# Designing a nanobody against a Halocatena PH domain-containing protein

The target is a PH domain-containing protein from Halocatena, or possibly one domain of it.

Target sequence: MLIWSREINADDIDVWIAALRSEDEESWEVELEPIVRTTLLAMAASDATYTGKDLYRVFHSPVRRRQFISDERDESTVSGRSMIELSMVDESTYSRLASRVLSCFRSSTGHTPSSSHRGGRAS

Starting nanobody: QVQLVESGGGLVQPGGSLRLSCAASRSISDTYVIGWYRQAPGKERESVASHLSDNFPVYADSVKGRFTISRDNAKNTVYLQMNSLKPEDTAVYYCTTGSEKERKVSWGQGTQVTVSS

Computed backbone of the complex, before any changes:
């Protein structure tokens, strides 16, 4: 379905959201979709090439997220302006999203990156 | 292409309340990013409150607990309820939105909010 190296394009946004929701539909919170959609829209609109690996890193790492926001901020475009709003989302929300992205890759590849193994323990 | 008209600004004493409205000329469906920015004299424009969709508001730390953003999609209108106003909230407040189709952000002309005794 989705793989770590898959490029993020506008055509993929609904596929990504559906995949993340399906990992645990019962715990899907309404706030997650707008954050994922906003992030994917900015990645798809960028001159830079982003992949599923980059999506994970933006959600997982505050340092990489701040760099992404800084790189993509542009007050003249919808996607660039929304970078400011992403900076206003709390860290616990990003932590939950990072876990879902990682689980989505585990389901797709049968392997996990070594840096994200917590075996279902809460934050 | 989206026309935005703000209203509801004015002069109010500290501790008072105002409700700002922003009427949009087109649908503000959940595909828009819509919200409120402000600019005080000599300062950079800053985000105050925004919807990333109909149901997910985000707020600047300086206004959390005092301001509430809401919207009425049937009226193509977004609101900012501002309570417990402080002199530091004095600024021109701008409504802003954009759609995926247009790729550009639209801004209203602004409404002045002045909090002073």
């Amino acid at each position: 379905m989705l793989i770590w190296s898959r490029e993020i394009n506008a055509d993929d946004i609904d596929v990504w959201i559906a995949a993340l929701r399906s990992e645990d539909e019962e715990s899907w919170e309404v706030e997650l979709e707008p954050i994922v959609r906003t992030t994917l829209l900015a990645m798809a609109a960028s001159d830079a090439t982003y992949t599923g690996k980059d999506l994970y890193r933006v959600f997982h790492s505050p340092v990489r997220r701040r760099q992404f926001i800084s790189d993509e901020r542009d007050e003249s475009t919808v996607s660039g302006r929304s970078m400011i709003e992403l900076s206003m989302v709390d860290e616990s929300t990003y932590s939950r999203l990072a876990s879902r992205v990682l689980s989505c890759f585990r389901s797709s590849t049968g392997h996990t990156p070594s840096s994200s193994h917590r075996g279902g323990r809460a934050s | 292409q989206v026309q935005l008209v703000e209203s509801g600004g004015g002069l109010v004493q500290p501790g008072g309340s105002l409700r700002l409205s922003c009427a949009a000329s087109r649908s503000i469906s959940d595909t828009y990013v819509i919200g409120w920015y402000r600019q005080a004299p000599g300062k950079e424009r800053e985000s105050v409150a925004s919807h990333l969709s109909d149901n997910f508001p985000v707020y600047a730390d300086s206004v959390k607990g005092r301001f509430t953003i809401s919207r009425d999609n049937a009226k193509n209108t977004v609101y900012l309820q501002m309570n417990s106003l402080k002199p530091e909230d004095t600024a021109v407040y701008y409504c802003t939105t954009g759609s995926e189709k247009e790729r550009k952000v639209s801004w209203g002309q602004g409404t002045q909010v002045t909090v002073s005794s």

Every structure and binding outcome here comes from prediction, and none has been measured.

## 1. L52F/N55T/R103P

With the starting nanobody as the template, what does L52F/N55T/R103P do? It is predicted to destabilize the complex, so the template stays. The binder's Leu52 originally rests against the target's Glu85, Asn55 has no lasting contact, and Arg103 in CDR3 makes a backbone-to-backbone hydrogen bond with the target's Val78. The new design cannot be placed reliably. Proline is a suspect, since it lacks a backbone NH, but three simultaneous mutations leave the cause open.

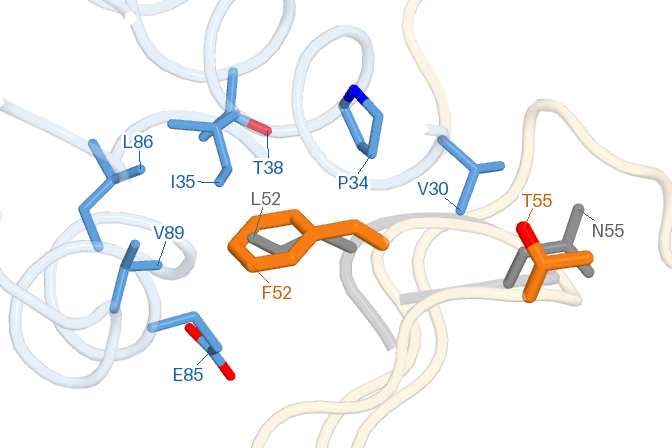
L52F and N55T near the target's Pro34, Thr38 and Glu85, with old side chains gray, new ones orange and target residues blue. Throughout, dashed lines are the polar contacts of just the one model drawn; a bond that most other predictions lack is treated as absent in the text.

## 2. E100D

Does shortening a CDR3 acid with E100D matter? Predicted binding is about the same, and the mutation is dropped. Glu100 reaches the target's Leu41, whereas Asp100 finds no steady partner. The binder's Lys64 gains a salt bridge with the target's Asp90, with no net benefit.

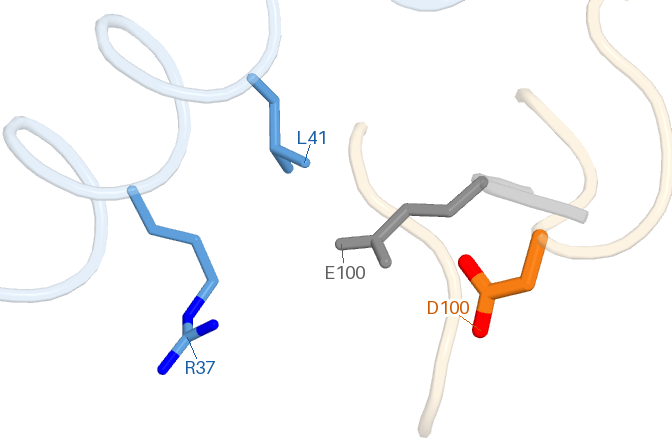
E100D beside the target's Arg37 and Leu41.

## 3. V33T/I34F/S53Y

How about V33T/I34F/S53Y, spanning CDR1 and CDR2? The complex is predicted to be about as stable as before, and the template stands. Thr33 hydrogen-bonds to the target's Arg81, which valine only grazes, and Tyr53 adds the target's Arg37 to serine's contact with Pro34. Binder position 34 stays out of the interface, while the Lys64 salt bridge appears again. Extra contacts need not make a better design.

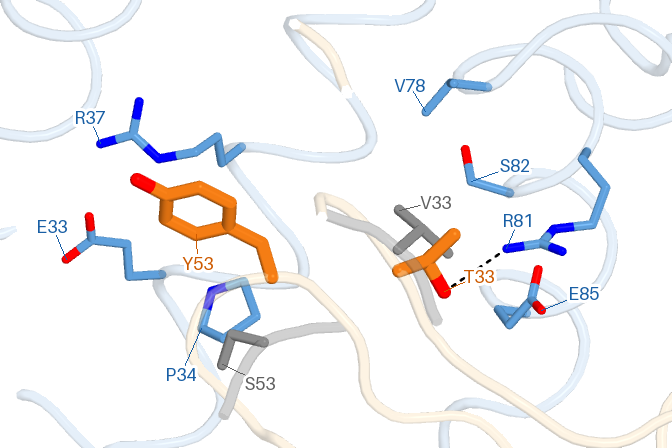
S53Y and V33T with the target's Pro34, Arg37, Arg81 and Glu85.

## 4. Y32L/L52F/F56Y

What follows from Y32L/L52F/F56Y? A predicted gain, and this design becomes the template. Where Leu52 meets only the target's Glu85, Phe52 also lies against Pro34, Thr38, Leu86 and Val89, spanning two helical stretches. Tyr56 keeps the target's Glu31 and Ile35 and trades Pro34 for Val89. Leu32 brushes the target where Tyr32 has no steady hold, and the binder's Val33 settles against Glu85. Covering a largely nonpolar patch with a ring plausibly helps, though no single mutation can claim the gain.

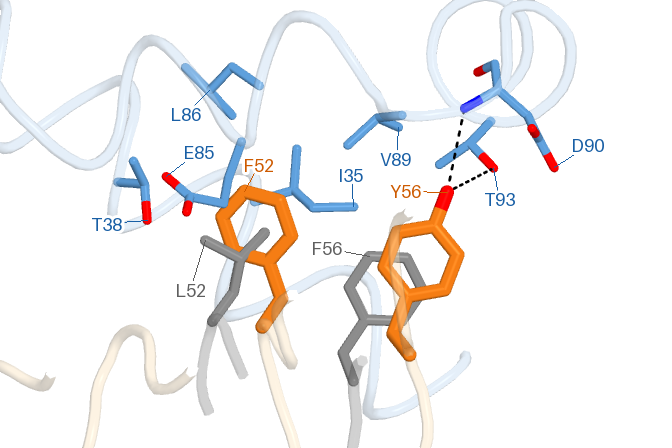
L52F and F56Y among the target's Ile35, Thr38, Glu85, Leu86 and Val89.

## 5. L32F/N55D/Y59D

Where does L32F/N55D/Y59D lead? To a large predicted loss, so it is discarded. In the template, all three positions touch the target only lightly: Leu32 around Thr38, Leu41 and Val78, Asn55 at Glu31, and Tyr59 at Met88. The mutant has no dependable binding geometry. A ring at 32 may crowd the site, or Asp55 may repel Glu31, but these effects cannot be separated.

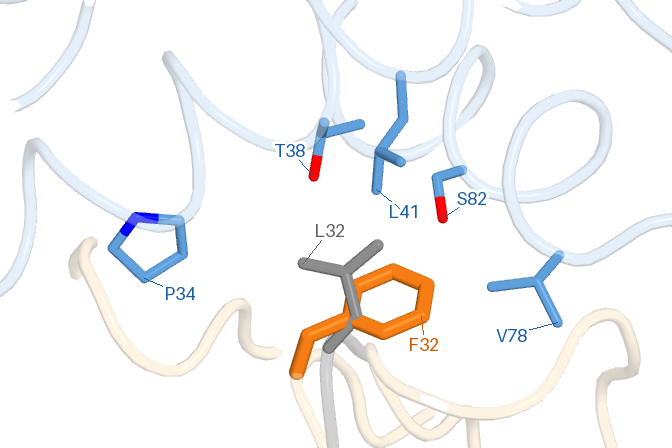
L32F laid onto the template's pose, near the target's Pro34, Thr38, Leu41 and Val78.

## 6. S99F

What happens when S99F puts an aromatic ring into CDR3? It is predicted to stabilize the complex greatly, and it joins the template. Like serine, Phe99 only grazes the target's Val78, so its own contacts do not explain the result. Elsewhere, the binder's Phe52 gains the target's Ile35, and Tyr56 gains Thr93. The ring may act indirectly, by shaping the loop or adjusting how the nanobody sits.

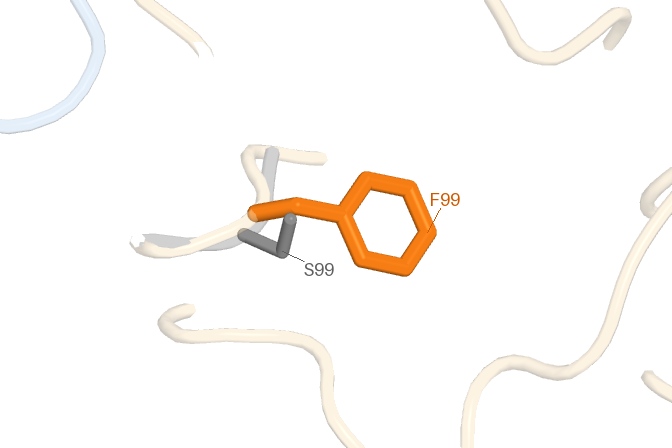
S99F, with no target residue close enough to be drawn.

## 7. V33G/S50T/S53R

How does V33G/S50T/S53R fare? It is expected to be a far weaker binder and is set aside. The template's Val33 and Ser50 both press on the target's Glu85, Ser50 also hydrogen-bonding to it, while Ser53 skims Pro34. With no trustworthy pose for the mutant, we can only suspect disturbed packing around Glu85 or a poor fit for the long, charged Arg53.

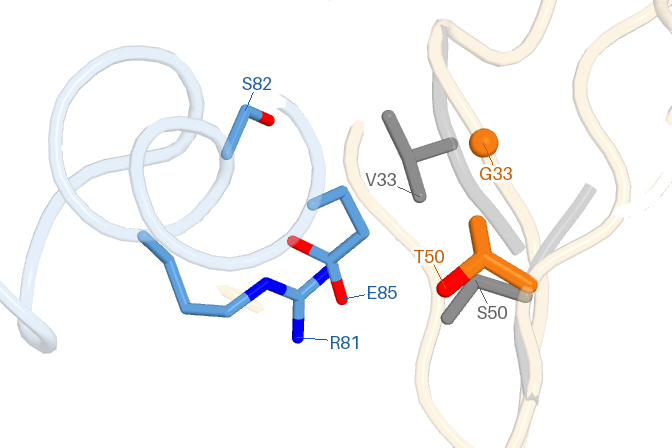
S50T and V33G laid onto the template's pose, with the target's Arg81, Ser82 and Glu85.

## 8. R103P

What does R103P do by itself? It is predicted to destabilize the complex severely, so Arg103 stays. The template's main-chain hydrogen bond to the target's Val78 gives way to a complex that cannot be modelled with confidence. Proline restricts the backbone and cannot donate a hydrogen bond, and either property could break this pairing. It may also account for the loss in design 1.

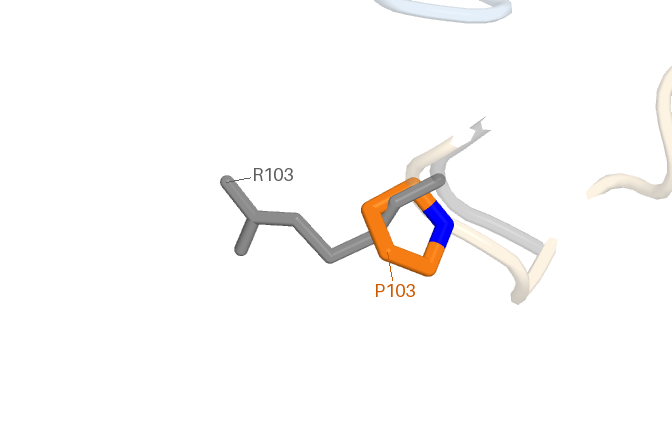
R103P, with no target residue near enough to show.

## 9. N55T

And N55T alone? Predicted binding hardly moves, and the template is unchanged. Asn55 has no steady contact here, and Thr55 only skims the target's Glu31. The binder's Glu100 comes near the like-charged Asp14 of the target without evident cost. This further points to proline as the trouble in design 1.

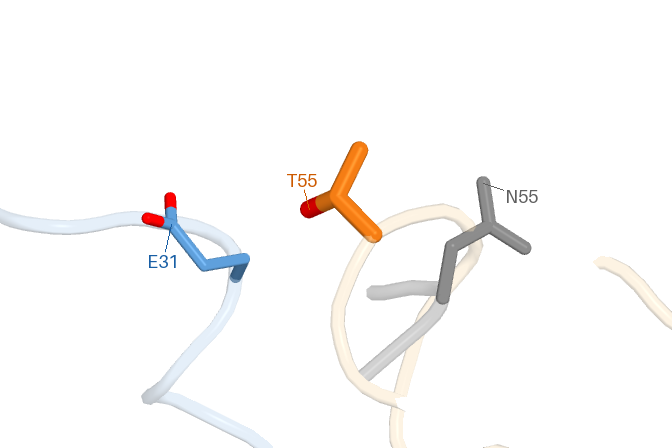
N55T beside the target's Glu31, with the old binder laid onto the new pose.

## 10. T96N

What comes of exchanging one polar side chain for another with T96N? A large predicted loss, and Thr96 is retained. Threonine both touches and hydrogen-bonds to the target's Arg81, while asparagine keeps only the touch. The binder's Leu32 also loses the target's Arg37, Leu41 and Val78, and a new contact from its Trp107 to Arg81 does not compensate. The threonine hydroxyl seems to be placed where an amide cannot substitute.

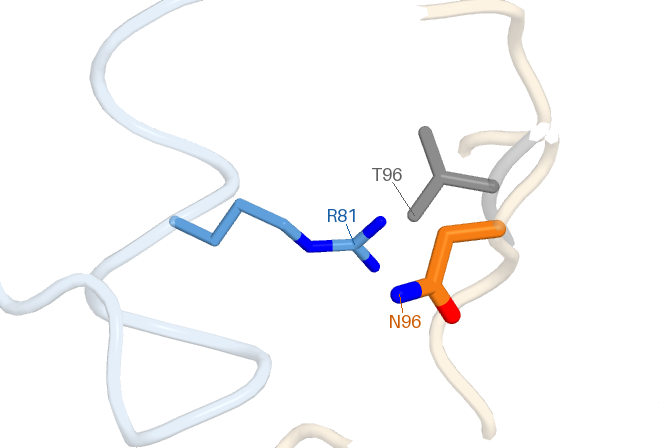
T96N next to the target's Arg81.

## 11. D54G

Does removing a CDR2 charge with D54G change anything? The prediction is essentially level, and the mutation is not kept. Asp54 has no lasting partner, and Gly54 merely brushes the target's Glu31 and Pro34. This side chain appears to contribute little.

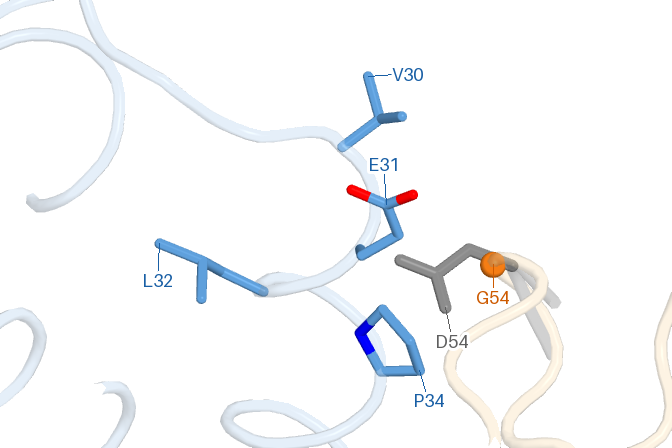
D54G near the target's Glu31 and Pro34.

## 12. V33T/F52L/D54N

What if leucine returns to position 52 within V33T/F52L/D54N? The design is expected to bind about as well, and the template holds. Leu52 keeps only the target's Glu85 from phenylalanine's broad patch, Thr33 turns valine's packing on Glu85 into a hydrogen bond, and position 54 stays free. The binder's Ser53 and Tyr56 pick up Pro34, though its Leu32 loses Arg37, Tyr56 loses Thr93, and Tyr37 loses a hydrogen bond to Glu85. The gains may offset the losses, and in this setting Phe52 is replaceable.

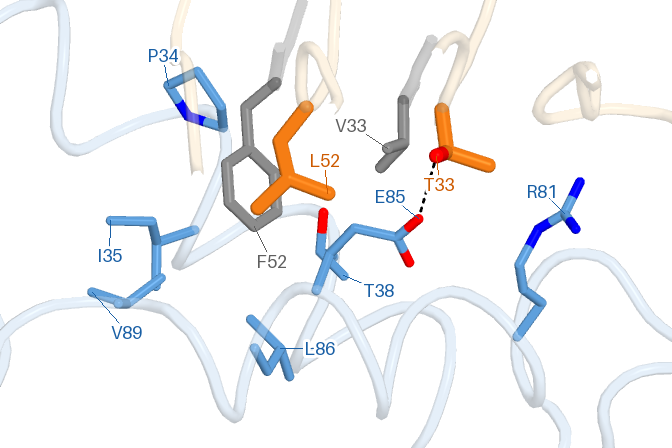
F52L and V33T with the target's Pro34, Thr38, Arg81 and Glu85.

## 13. F52I/D54G/G98S

How does F52I/D54G/G98S compare? It is expected to be a weaker binder and is left behind. Ile52 holds the target's Pro34, Thr38 and Glu85 but gives up Ile35, Leu86 and Val89. Ser98 sits more firmly on the target's Val78 than glycine does, and position 54 remains unengaged. Among other shifts, the binder's Leu32 and Glu100 lose packing on Arg37, and its Tyr37 loses Ile84. Reduced coverage at 52 is unlikely to be the whole story, since leucine covers less in design 12; isoleucine's branching or Ser98 may contribute.

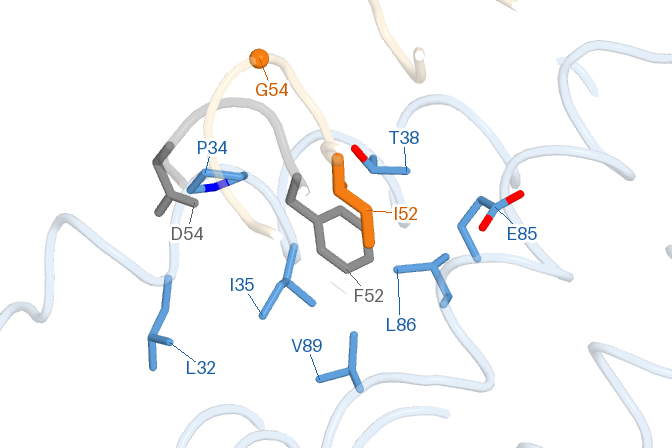
F52I and D54G with the target's Pro34, Ile35, Thr38, Glu85 and Val89.

## 14. L32R

What is the effect of L32R in CDR1? It is predicted to destabilize the complex sharply, so leucine remains. In the template, Leu32 lies against the target's Arg37, Leu41 and Val78; with arginine, no convincing pose emerges. A positive charge probably suits neither the two hydrophobic neighbours nor the target's own arginine.

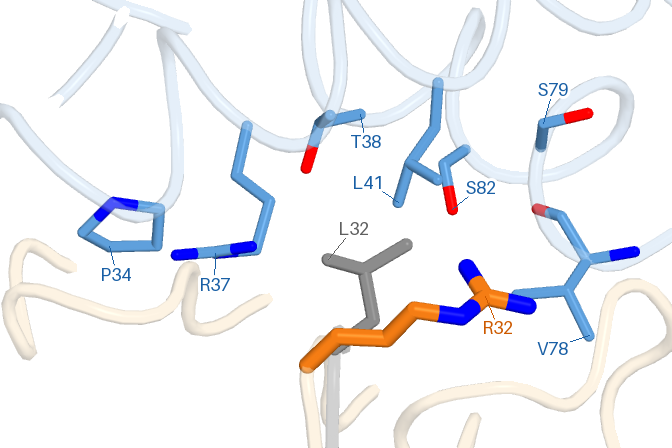
L32R laid onto the template's pose, among the target's Arg37, Leu41 and Val78.

## 15. F99M

What does F99M do, swapping a ring for a flexible hydrophobic chain? It brings a large predicted loss and is rejected. Both residues just skim the target's Val78. Yet the contacts that arrive in design 6, binder Phe52 with Ile35 and Tyr56 with Thr93, disappear, as does that of Leu32 with Arg37. This supports an indirect role for the ring that hydrophobicity alone does not fill.

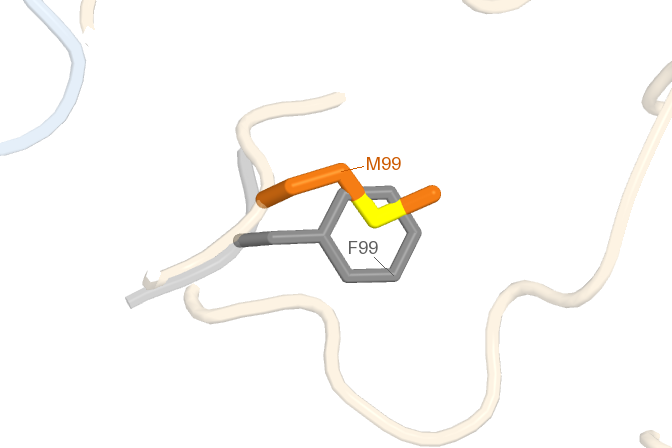
F99M, with no target residue within drawing range.

## 16. S53G

What happens when S53G removes a small CDR2 side chain? It is predicted to stabilize the complex, and this design takes over as the template. Position 53 grazes the target's Pro34 before and after. The binder's Leu32 trades Leu41 for Pro34, and its Ser50 loses both packing and hydrogen bonding with Glu85. These contacts do not readily explain a gain; perhaps glycine lets the loop settle more comfortably beside Phe52.

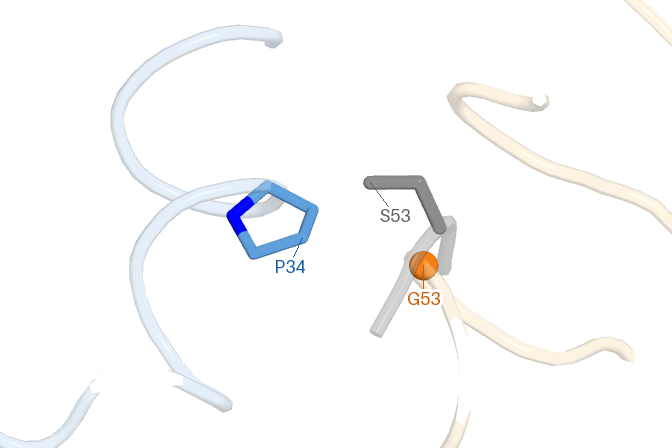
S53G beside the target's Pro34.

## 17. F52A/Y56N/T96H

What should we expect from F52A/Y56N/T96H? The predicted loss is large, and the template stays. Beforehand, Phe52 spans both helical stretches, Tyr56 lies on the target's Leu32, Ile35 and Val89 and hydrogen-bonds to Thr93, and Thr96 hydrogen-bonds to Arg81. Afterwards the nanobody has no reliable placement. Removing both rings probably costs nonpolar coverage, although design 10 suggests that replacing Thr96 could suffice.

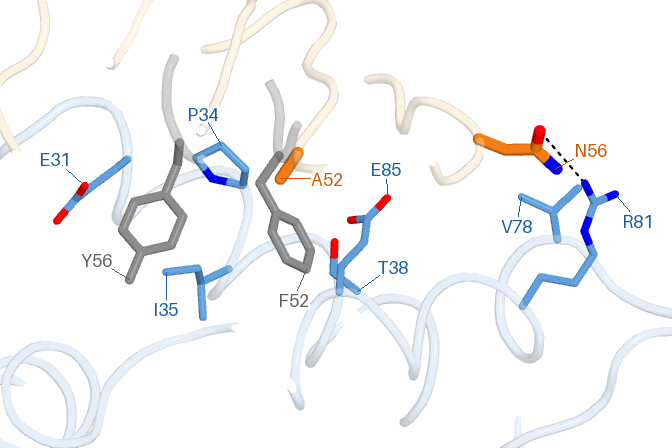
F52A and Y56N with the target's Glu31, Pro34, Ile35, Thr38 and Glu85.

## 18. K104R

Does the choice of positive residue matter in K104R? Predicted stability is about unchanged, and lysine stays. Either side chain makes only glancing contact with the target's Ser76 and Val78, so arginine apparently has nothing further to engage.

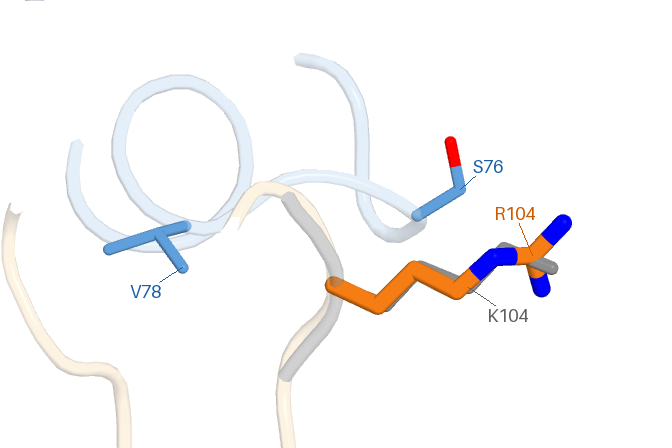
K104R near the target's Ser76 and Val78.

## 19. E102D

And what of the shorter acid in E102D? It is expected to bind much like the template and is not adopted. Glu102 brushes the target's Val78, while Asp102 has no steady contact. The binder's Val105 gains Thr77 and its Leu32 loses Pro34, with little apparent consequence.

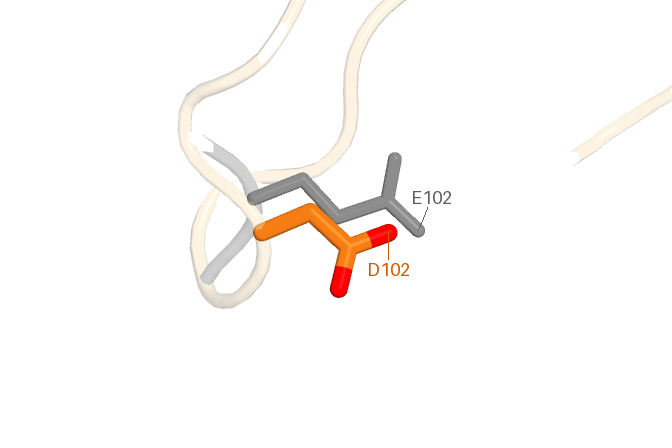
E102D, with no target residue close enough to appear.

## What the target wants

The best design overall is design 16, which carries Y32L/L52F/S53G/F56Y/S99F. It is expected to be a far stronger binder than the starting nanobody, and its interface is modelled with confidence.

Final sequence: QVQLVESGGGLVQPGGSLRLSCAASRSISDTLVIGWYRQAPGKERESVASHFGDNYPVYADSVKGRFTISRDNAKNTVYLQMNSLKPEDTAVYYCTTGFEKERKVSWGQGTQVTVSS

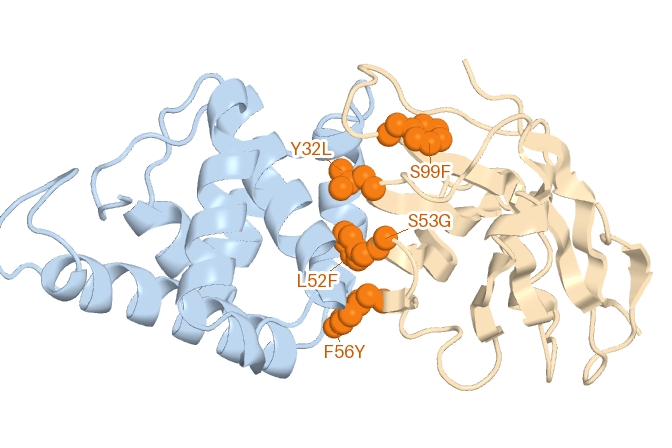
The whole final complex, with the target pale blue, the binder pale orange and side chains that differ from the start as orange spheres.

Over the target's helices, the predictions favor nonpolar coverage. The binder's Leu32 meets Pro34, Arg37 and Thr38, its Phe52 reaches from Pro34 and Ile35 to Leu86 and Val89, and its Tyr56 covers Ile35 and Val89 while hydrogen-bonding to Thr93. These three arrive together, and leucine can replace Phe52 in one combination, so their individual shares are uncertain.

Around the target's charges, the predictions favor well-placed hydroxyls: Thr96 for Arg81, framework Tyr37 for Arg81 and Glu85, and Ser47 for Glu85, though only Thr96 is tested. The binder's Val33 and Val58 add packing on Glu85. In CDR3, position 103 needs a backbone able to pair with the target's Val78, with Val105 packing alongside. Phenylalanine at 99 and glycine at 53 are favored despite scarcely touching the target, probably through loop shape.

The substitutions tried singly at binder positions 54, 55, 100, 102 and 104 make little predicted difference. The clearest things to avoid, by these predictions, are arginine at 32, asparagine at 96, loss of the ring at 99 and proline at 103.